Target, a DUF1918 domain-containing protein from the Terrabacteria group: MARFSKGQRVRATSGREGVITFVALPATISLSPLTVGETRSAFVQGYVVRFDGDDKPQDVRERELEAV
Starting binder, a nanobody of 125 residues, numbered sequentially along the chain: QVQLVETGGGLVQAGGSLRLSCAASGRTFSSYSVAWFRQAPGTEREFVALINSRRILLYADSVKGRFVISRDNDKNMAYLQMNSLKSEDTAIYYCGAASSSSIFFLQREEVYDYWGQGTQVTVSS

Predicted starting complex, target first:
Amino acid sequence: MARFSKGQRVRATSGREGVITFVALPATISLSPLTVGETRSAFVQGYVVRFDGDDKPQDVRERELEAV
Amino acid sequence: QVQLVETGGGLVQAGGSLRLSCAASGRTFSSYSVAWFRQAPGTEREFVALINSRRILLYADSVKGRFVISRDNDKNMAYLQMNSLKSEDTAIYYCGAASSSSIFFLQREEVYDYWGQGTQVTVSS
Repeated sequence: MARFSKGQRVRATSGREGVITFVALPATISLSPLTVGETRSAFVQGYVVRFDGDDKPQDVRERELEAV
Repeated sequence: QVQLVETGGGLVQAGGSLRLSCAASGRTFSSYSVAWFRQAPGTEREFVALINSRRILLYADSVKGRFVISRDNDKNMAYLQMNSLKSEDTAIYYCGAASSSSIFFLQREEVYDYWGQGTQVTVSS
């Protein structure tokens, strides 16, 4: 269950503040395809955030954010 | 300015495997993010898997562990290896390309600038 909603103001671990513009579906991130075997992957809740002063939104993972 | 053609669809038994190919023509395929979406009758186009231009992969929960996306930039190809197929996987599969690298925005079909015509995958039980 996502902790933040579209339109919510958040602060990144960098200290920068911004607004959630998109709440991603939960999904699995992986590196590029590798040979058969153990591959590192992670289930993530992602967001797109428009940080104050920036004109381009950025991908941010949930654990990098807190509510303001 | 990018044209995409999907191949490899067909009829397959449940539990089987199928490999889809997406052939791109045009400029600088390597700078695009590539994704597979699918659409069953009466539904919206659904995200399946993507590989962005920086080779980060994202999979929908419904296909994780069964499907593998890959790309070959030298051949302007992307692939979807589909294993352990289920009847729920029956759909038209579309290959899409986008200039964005945002793996989270790329879950949305509206972000994609180019689409192929689709290839039908039918999984019989």

The binder approached a mostly nonpolar face of the target. F22, V44, G46 and V48, all in strands, formed its center with A24 from a neighboring loop. D59 supplied a negative charge at this center, and the stretch from L25 to S30 ran along one side. Two binder loops did most of the work. CDR3 covered the center: F104 lay against F22, A24, V44, G46 and D59, F105 against F22 and V48, and R108 against F22. S102 hydrogen-bonded to D59, I103 did so through its own backbone while resting on I29, and the side chain of Q107 hydrogen-bonded to the backbone of L25. CDR2 ran beside the target's 27 to 30 strand, where L57 paired with S30 and Y59 with T28, backbone to backbone, while I56 and L58 lay against I29, L58 also reaching A27. The structures described here, like every gain or loss in binding, were computed and not measured.

The first design carried a single change, R55G, in CDR2. R55 had no lasting contact with the target, so the change removed a long, charged side chain that was doing little visible work. The predicted effect was negligible, and the running best remained the starting binder. G55 made no steady contact either, which fits a position that contributed little through its side chain.

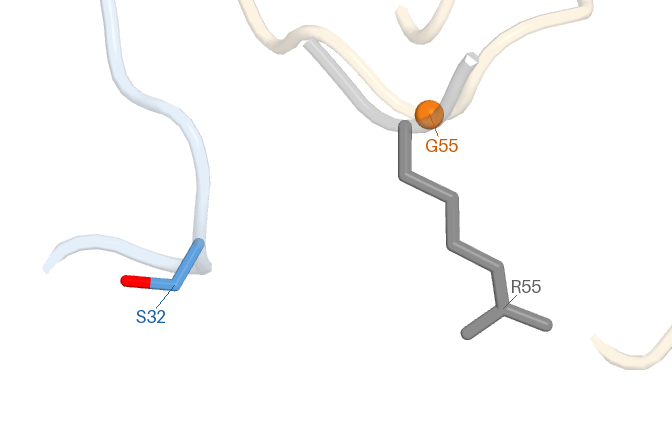
Close-up of R55G, with the old side chain in gray, the new one in orange and the target's S32 in blue. These views use one predicted model apiece and draw its polar contacts as dashes; the text follows the consensus of the predictions, so the two can differ.

The next design combined R55H + Y59F + F104L + F105G. R55 was still without a steady contact, Y59 paired through its backbone with T28, and the two phenylalanines covered the nonpolar center, F104 also touching D59. The design was inferior by the score, and the running best stood. The model gave no trustworthy placement for the new residues. F105G probably hurt, since glycine has no side chain to cover F22 and V48, but the four changes cannot be separated.

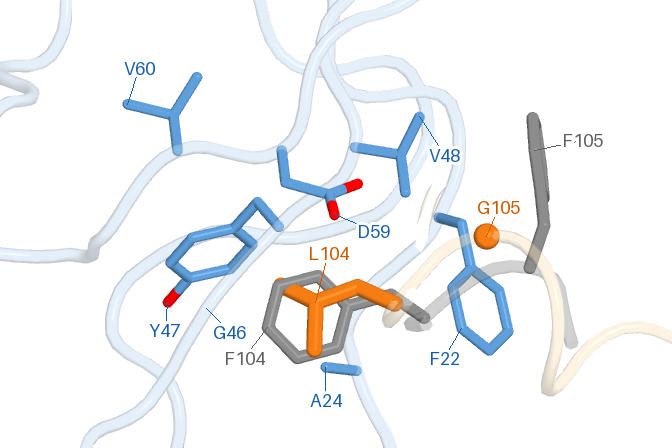
Close-up of F104L and F105G with target residues F22, A24, G46, Y47, V48, D59 and V60.

Y59E + S102G + F104L came next, again on the starting binder. Here Y59 held T28 by its backbone, S102 hydrogen-bonded to D59, and F104 sat in the nonpolar center. This combination was predicted to weaken binding and was not carried forward. Its contacts could not be read with confidence. One likely contributor was S102G, because glycine lacks the hydroxyl group that serine could offer D59.

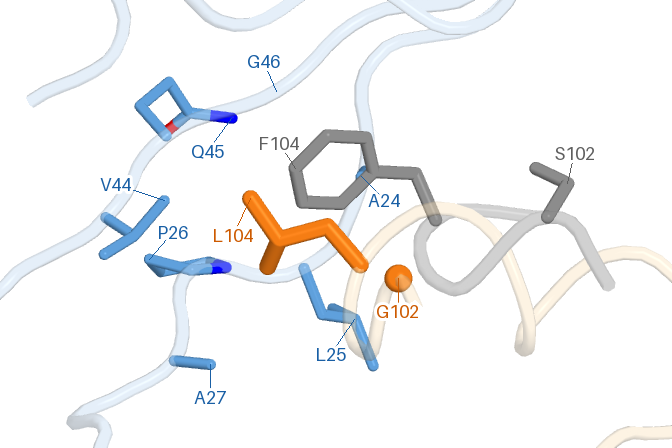
Close-up of F104L and S102G with target residues A24, L25, P26, A27, V44, Q45 and G46.

A further design joined one CDR2 change to two in CDR3: L58Y + F105L + Q107I. L58 had rested on A27 and I29, F105 on F22 and V48, and Q107 on L25, whose backbone it also hydrogen-bonded. The predicted effect was negative, leaving the running best as it was. No dependable new contacts emerged. Isoleucine cannot form the side-chain hydrogen bond that glutamine made, which may explain part of the loss.

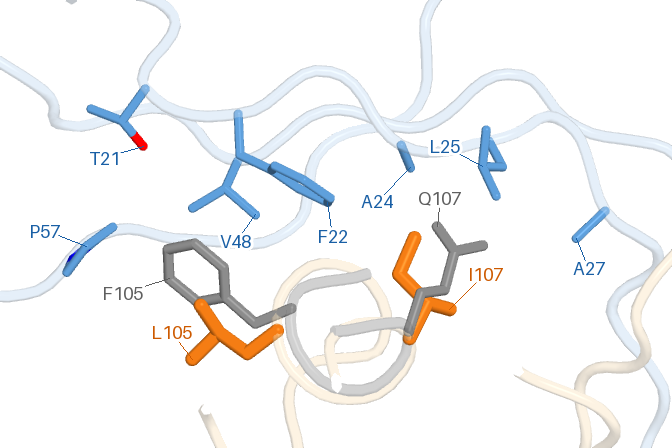
Close-up of F105L and Q107I, laid onto the earlier design's pose, with target residues T21, F22, L25, A24, A27, V48 and P57.

F104L + R108Y altered two CDR3 residues that both touched F22. F104 also reached A24, V44, G46 and D59, whereas R108 had F22 alone. By the score the pair was inferior, so the starting binder was kept. The modelled position of the variant was too uncertain to show what L104 or Y108 did, and nothing in the contacts tells which change was responsible.

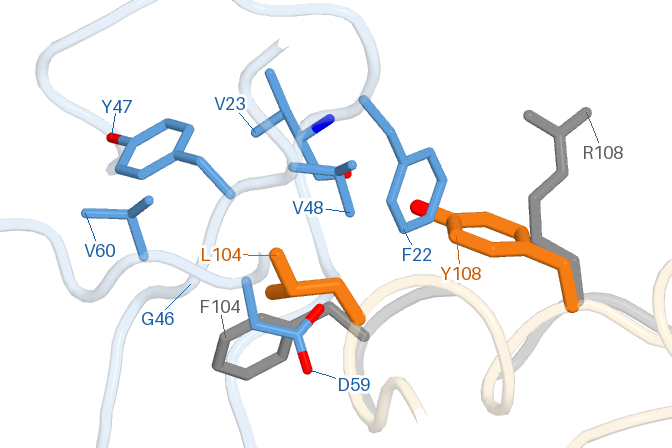
Close-up of F104L and R108Y, laid onto the earlier design's pose, with target residues F22, V23, G46, Y47, V48, D59 and V60.

In R55Y + R108L, two arginines gave way to uncharged residues. R55 had no steady partner on the target, and R108 lay against F22. The design was predicted to strengthen binding and became the running best, with both changes carried forward. Y55 made only marginal contact with S30, L31 and S32, while L108 kept its place on F22. A nonpolar leucine plausibly suits that aromatic neighbor better than a charged arginine, though the two changes were never scored apart.

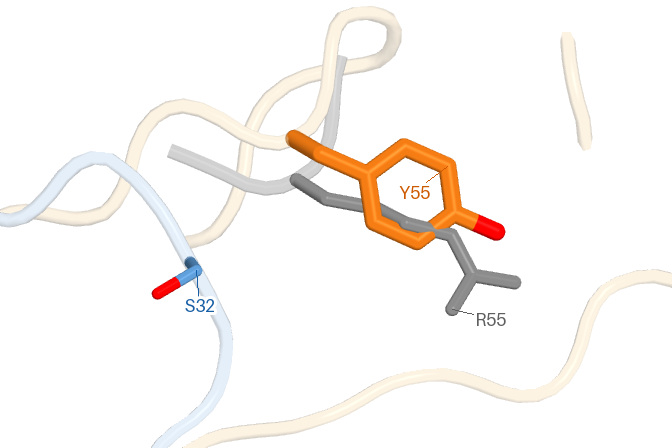
Close-up of R55Y with target residue S32.

On this new background came I103V + F104L. I103 rested on I29 and hydrogen-bonded to D59 through its backbone, and F104 now touched Y47 as well as F22, A24, V44, G46 and D59. Both replacements were nonpolar and similar in character to what they replaced. Even so, the predicted effect was strongly negative, and the running best did not change. The new contacts were unclear. Valine is slightly smaller than isoleucine and may have covered I29 less well, but F104L was present too.

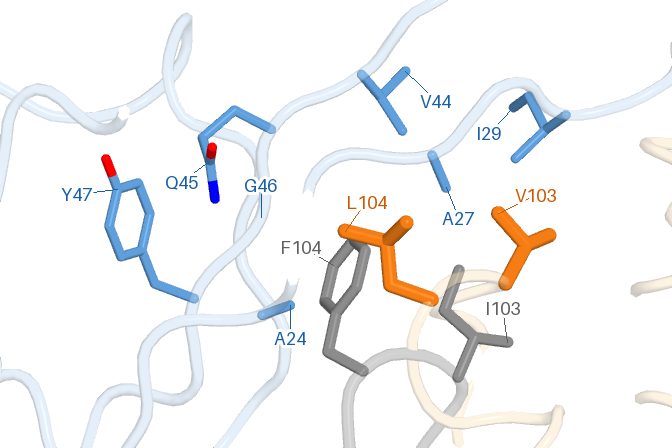
Close-up of F104L and I103V with target residues A24, A27, I29, V44, Q45, G46 and Y47.

F104Q tested position 104 by itself, setting a polar amide where the phenylalanine had touched F22, A24, V44, G46, Y47 and D59. It was far inferior by the score and was dropped. Although the model could not place Q104 reliably, this single change gives a clear reading of the position: a polar side chain was probably a poor match for surroundings that are largely nonpolar.

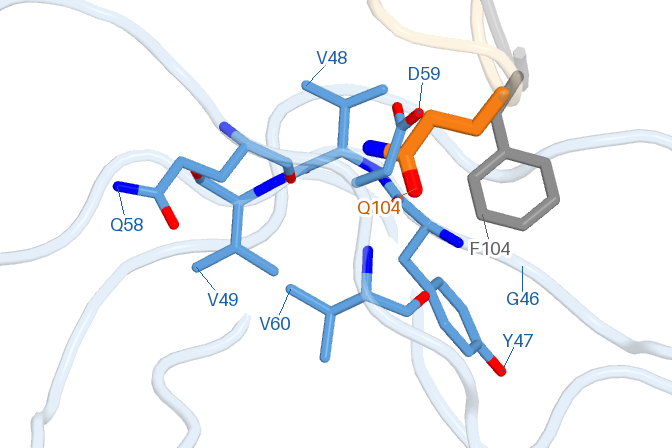
Close-up of F104Q, laid onto the earlier design's pose, with target residues G46, Y47, V48, V49, Q58, D59 and V60.

Attention then moved to CDR2 with I56V + L58D. I56 lay on I29, and L58 on both A27 and I29. The design was predicted to weaken binding severely, so the running best held. No reliable contacts were available for V56 or D58. The likelier culprit is L58D, which put a negative charge against two nonpolar residues, but I56V was not examined separately.

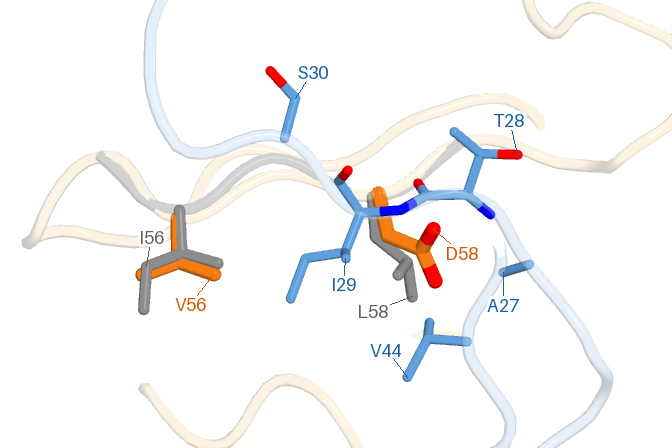
Close-up of L58D and I56V, laid onto the earlier design's pose, with target residues A27, T28, I29, S30 and V44.

F104I was another single change at the center of CDR3, replacing the aromatic ring that touched F22, A24, V44, G46, Y47 and D59 with a smaller, branched, nonpolar side chain. The predicted effect was positive, and F104I joined the running best. The binder shifted on the target, and I104 now met A24, G46, Y47 and D59. Isoleucine stays nonpolar while taking up less room, which may have allowed the binder to settle differently.

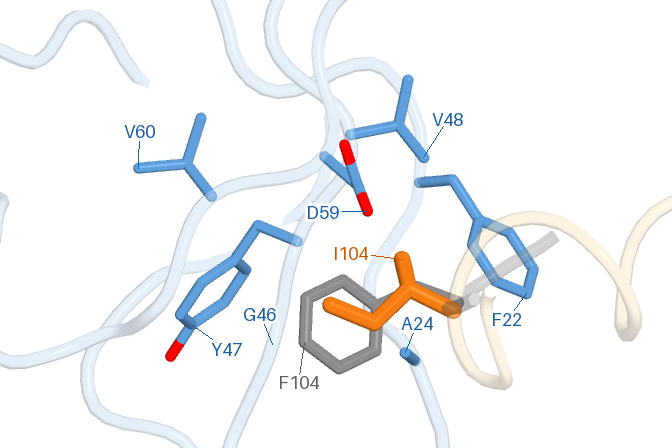
Close-up of F104I with target residues F22, A24, G46, Y47, V48, D59 and V60.

After that shift, I103 touched A27 only lightly, F105 rested on V48, P57, Q58 and D59, Q107 lay on F22, A24 and L25 with its hydrogen bond to L25's backbone intact, and L108 stayed on F22. The next design altered all four: I103V + F105Y + Q107S + L108F. By the score it was far inferior, and the running best was retained. Its modelled contacts were not dependable. Serine is polar but much shorter than glutamine, so Q107S may have given up the reach to L25, yet the blame cannot be assigned among four changes.

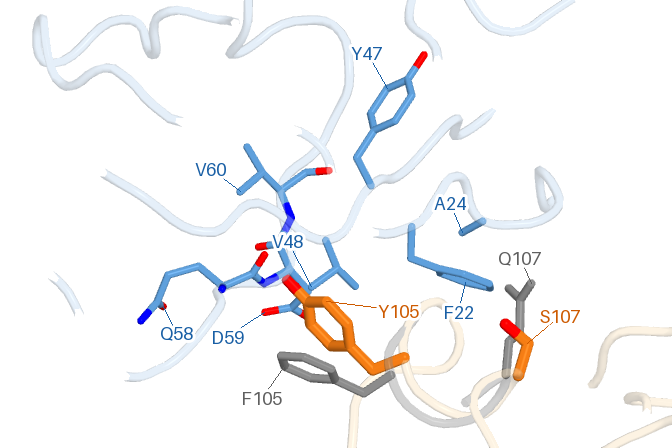
Close-up of F105Y and Q107S, laid onto the earlier design's pose, with target residues F22, A24, Y47, V48, Q58, D59 and V60.

S102K + Q107V affected the two CDR3 side chains that made hydrogen bonds, S102 with D59 and Q107 with the backbone of L25. Lysine brought a positive charge close to the negative D59, while valine offered only a nonpolar group. The design was predicted to weaken binding by a wide margin and was set aside. Where K102 and V107 came to rest was uncertain. Valine's inability to replace glutamine's hydrogen bond is one plausible reason, and any attraction between K102 and D59 was not enough to rescue the pair.

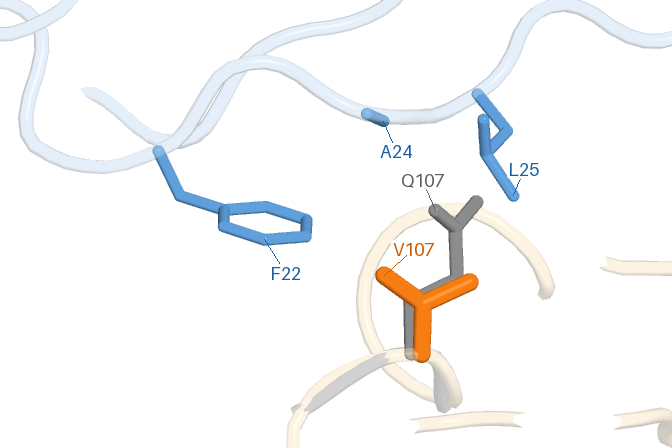
Close-up of Q107V, laid onto the earlier design's pose, with target residues F22, A24 and L25.

Three contact positions changed together in L58R + I104A + L108D. L58 had rested on A27, I104 on A24, G46, Y47 and D59, and L108 on F22. The predicted effect was strongly negative, and the running best stayed in place. The model offered no firm contacts for the replacements. I104A removed much of a nonpolar side chain from the center and probably contributed, though the charged R58 and D108 arrived with it.

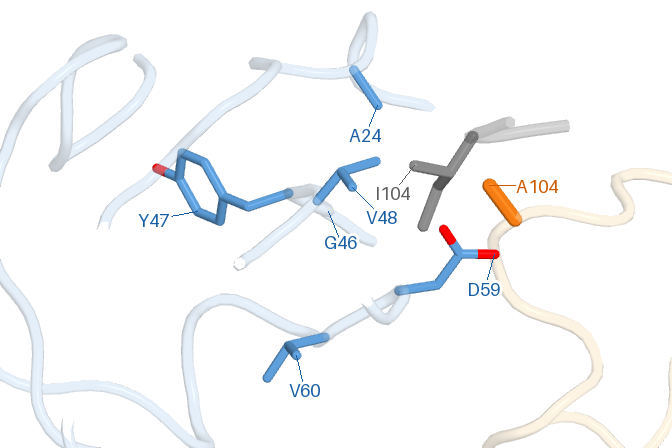
Close-up of I104A with target residues A24, G46, Y47, V48, D59 and V60.

S102G + L108M was a smaller combination. S102 still hydrogen-bonded to D59, and L108 still lay on F22. Methionine is nonpolar like leucine, so the sharper change in chemistry was at 102. The design proved far inferior by the score and was not kept. Neither new residue could be placed with assurance. Loss of the serine hydroxyl facing D59 is a reasonable suspicion, but L108M may have mattered too.

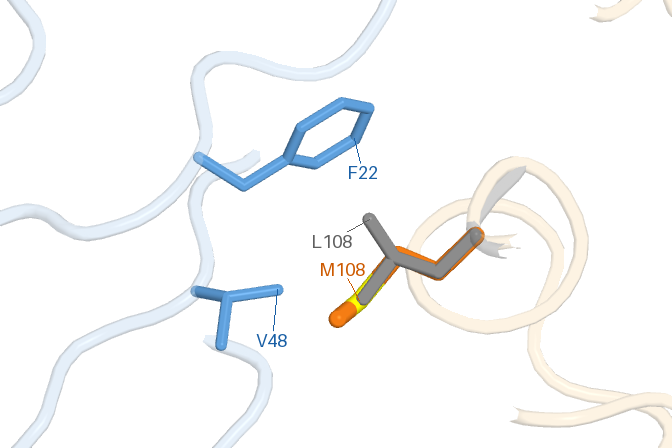
Close-up of L108M, laid onto the earlier design's pose, with target residues F22 and V48.

S102E + I104M + Q107F changed three neighbors in CDR3: the hydrogen-bonding partner of D59, the nonpolar residue on A24, G46, Y47 and D59, and the glutamine that held L25's backbone while covering F22, A24 and L25. Binding was predicted to be much weaker, and the running best was unaffected. The resulting contacts remained unresolved. A negative E102 near the negative D59 would be expected to repel it, although the other two changes could also have done harm.

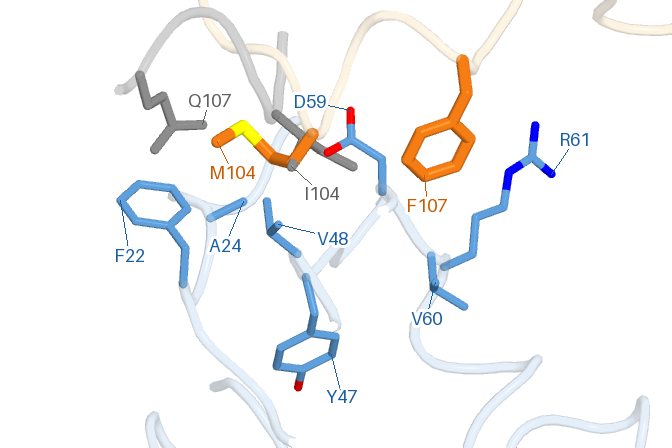
Close-up of I104M and Q107F with target residues F22, A24, Y47, V48, D59, V60 and R61.

F105L isolated a position that had so far changed only in company. F105 lay across V48, P57, Q58 and D59, and leucine kept the nonpolar character but not the aromatic ring. The predicted effect was negative, and F105 stayed in the running best. L105 kept only D59 as a contact. The smaller, nonaromatic side chain apparently covered this part of the target less fully.

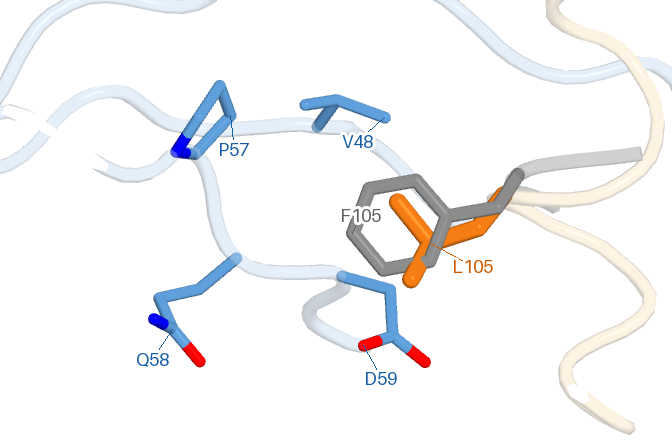
Close-up of F105L with target residues V48, P57, Q58 and D59.

I56D returned to CDR2. Since the shift that came with F104I, I56 had made no steady contact, so a nonpolar side chain with no clear partner was exchanged for a negatively charged one. The score barely distinguished the two designs, and the running best kept I56. The side chain of D56 nevertheless formed a hydrogen bond to the backbone of S30. That new bond may have been offset by costs that the contacts do not show.

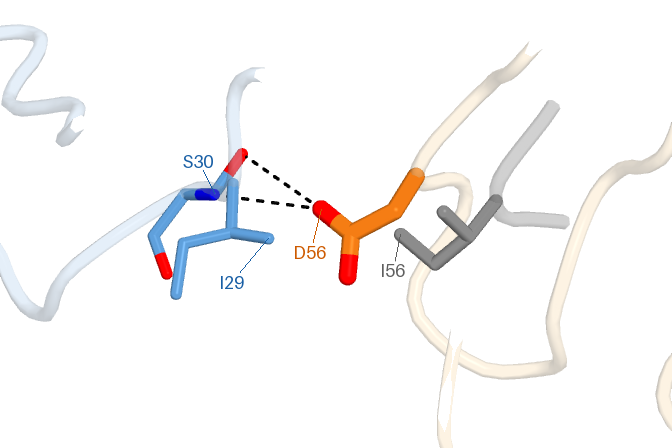
Close-up of I56D with target residues I29 and S30.

The same change then appeared in V34M + Y55R + I56D. V34, in CDR1, had no steady contact with the target, and neither did Y55 or I56. Y55R restored the arginine of the starting binder. This design was superior by the score, and all three changes were carried into the running best. D56 again hydrogen-bonded to the backbone of S30 and now also lay against I29, while M34 and R55 remained without steady contacts. Because I56D alone had been neutral, the gain seems to have needed at least one of its companions, but the contacts do not reveal which one or how.

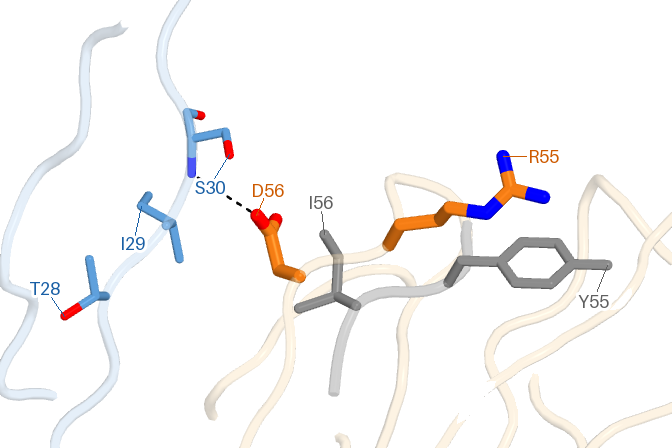
Close-up of I56D and Y55R with target residues T28, I29 and S30.

S31T + S99K + F105W + V111A spread four changes over CDR1 and CDR3. Only F105 was in steady contact beforehand, resting on V48, Q58 and D59. S31, S99 and V111 touched nothing consistently. The design was predicted to strengthen binding, and it replaced the running best with all four changes included. W105 lay on V48, P57 and D59, I104 gained V44, and L108 gained V48. Tryptophan's larger aromatic surface is a plausible source of benefit, but the share owed to the other three changes is unknown.

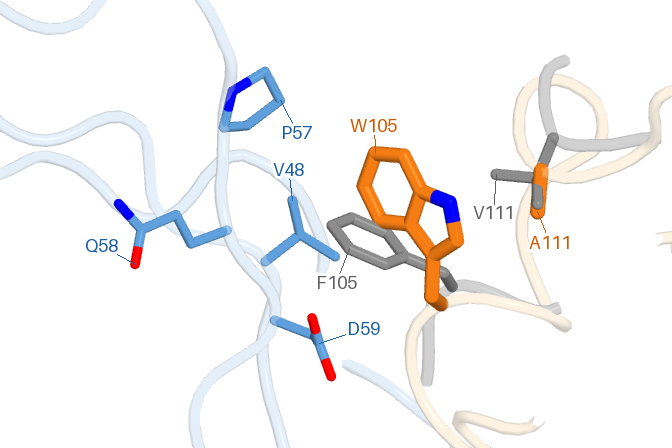
Close-up of F105W and V111A with target residues V48, P57, Q58 and D59.

This last running best was the best design overall: QVQLVETGGGLVQAGGSLRLSCAASGRTFSTYSMAWFRQAPGTEREFVALINSRRDLLYADSVKGRFVISRDNDKNMAYLQMNSLKSEDTAIYYCGAAKSSSIIWLQLEEAYDYWGQGTQVTVSS

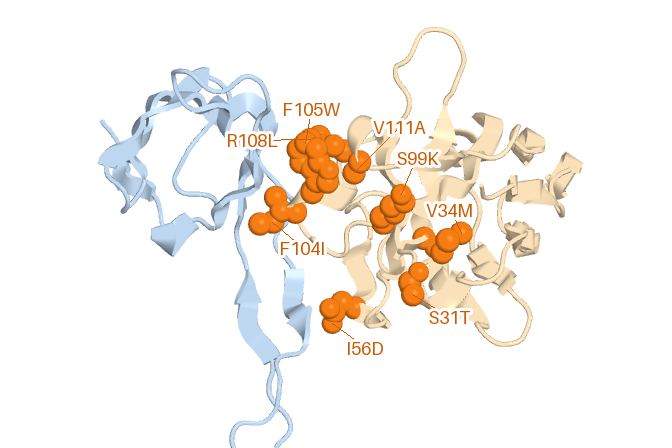
The whole final complex, with the target in pale blue, the binder in pale orange, and the side chains that differ from the start shown as orange spheres.

Against the starting binder it carried S31T, V34M, I56D, S99K, F104I, F105W, R108L and V111A, and it was far superior by the score, with a confidently modelled interface. I104 and W105 covered the center, and L108 lay on F22 and V48. Q107 held the backbone of L25, and S102 held D59. On the CDR2 side, D56 hydrogen-bonded to S30 and R54 to that residue's backbone, while L58 rested on L25 and A27. I103 lay on A27 and I29, and F47, a framework residue, reached L25.

For this target, the predictions favor a nonpolar CDR3 center flanked by a few well-placed polar groups. Position 104 gave the clearest lesson: isoleucine improved on phenylalanine and glutamine was far worse, each as a single change. Leucine, alanine and methionine there appeared only in losing combinations, so they are doubtful but not excluded. Position 105 favored a broad aromatic side chain facing V48 and D59. Leucine alone was worse there, while tryptophan came with a gain it shared with three other changes.

At 108, leucine against F22 looked suitable, though it entered beside R55Y. At 107, glutamine appeared valuable for holding L25's backbone, since isoleucine, serine, valine and phenylalanine all came in designs that lost. Serine at 102 had a similar record beside D59: glycine, lysine and glutamate each featured in losing combinations, and a negative charge there is especially hard to justify. Isoleucine at 103 was likewise safer than valine, which appeared only in two heavily losing designs.

In CDR2, L58 was best left nonpolar near A27, as tyrosine, aspartate and arginine all accompanied losses. Aspartate at 56 could reach S30, but was neutral alone and helped only in company. Position 55 tolerated glycine and made little steady contact, so it offers a weak handle. What the predictions advise against is a polar side chain at 104, a shrunken one at 105, and the loss of the hydrogen-bonding groups at 102 and 107, with the last two cautions resting on combined changes that still need to be separated.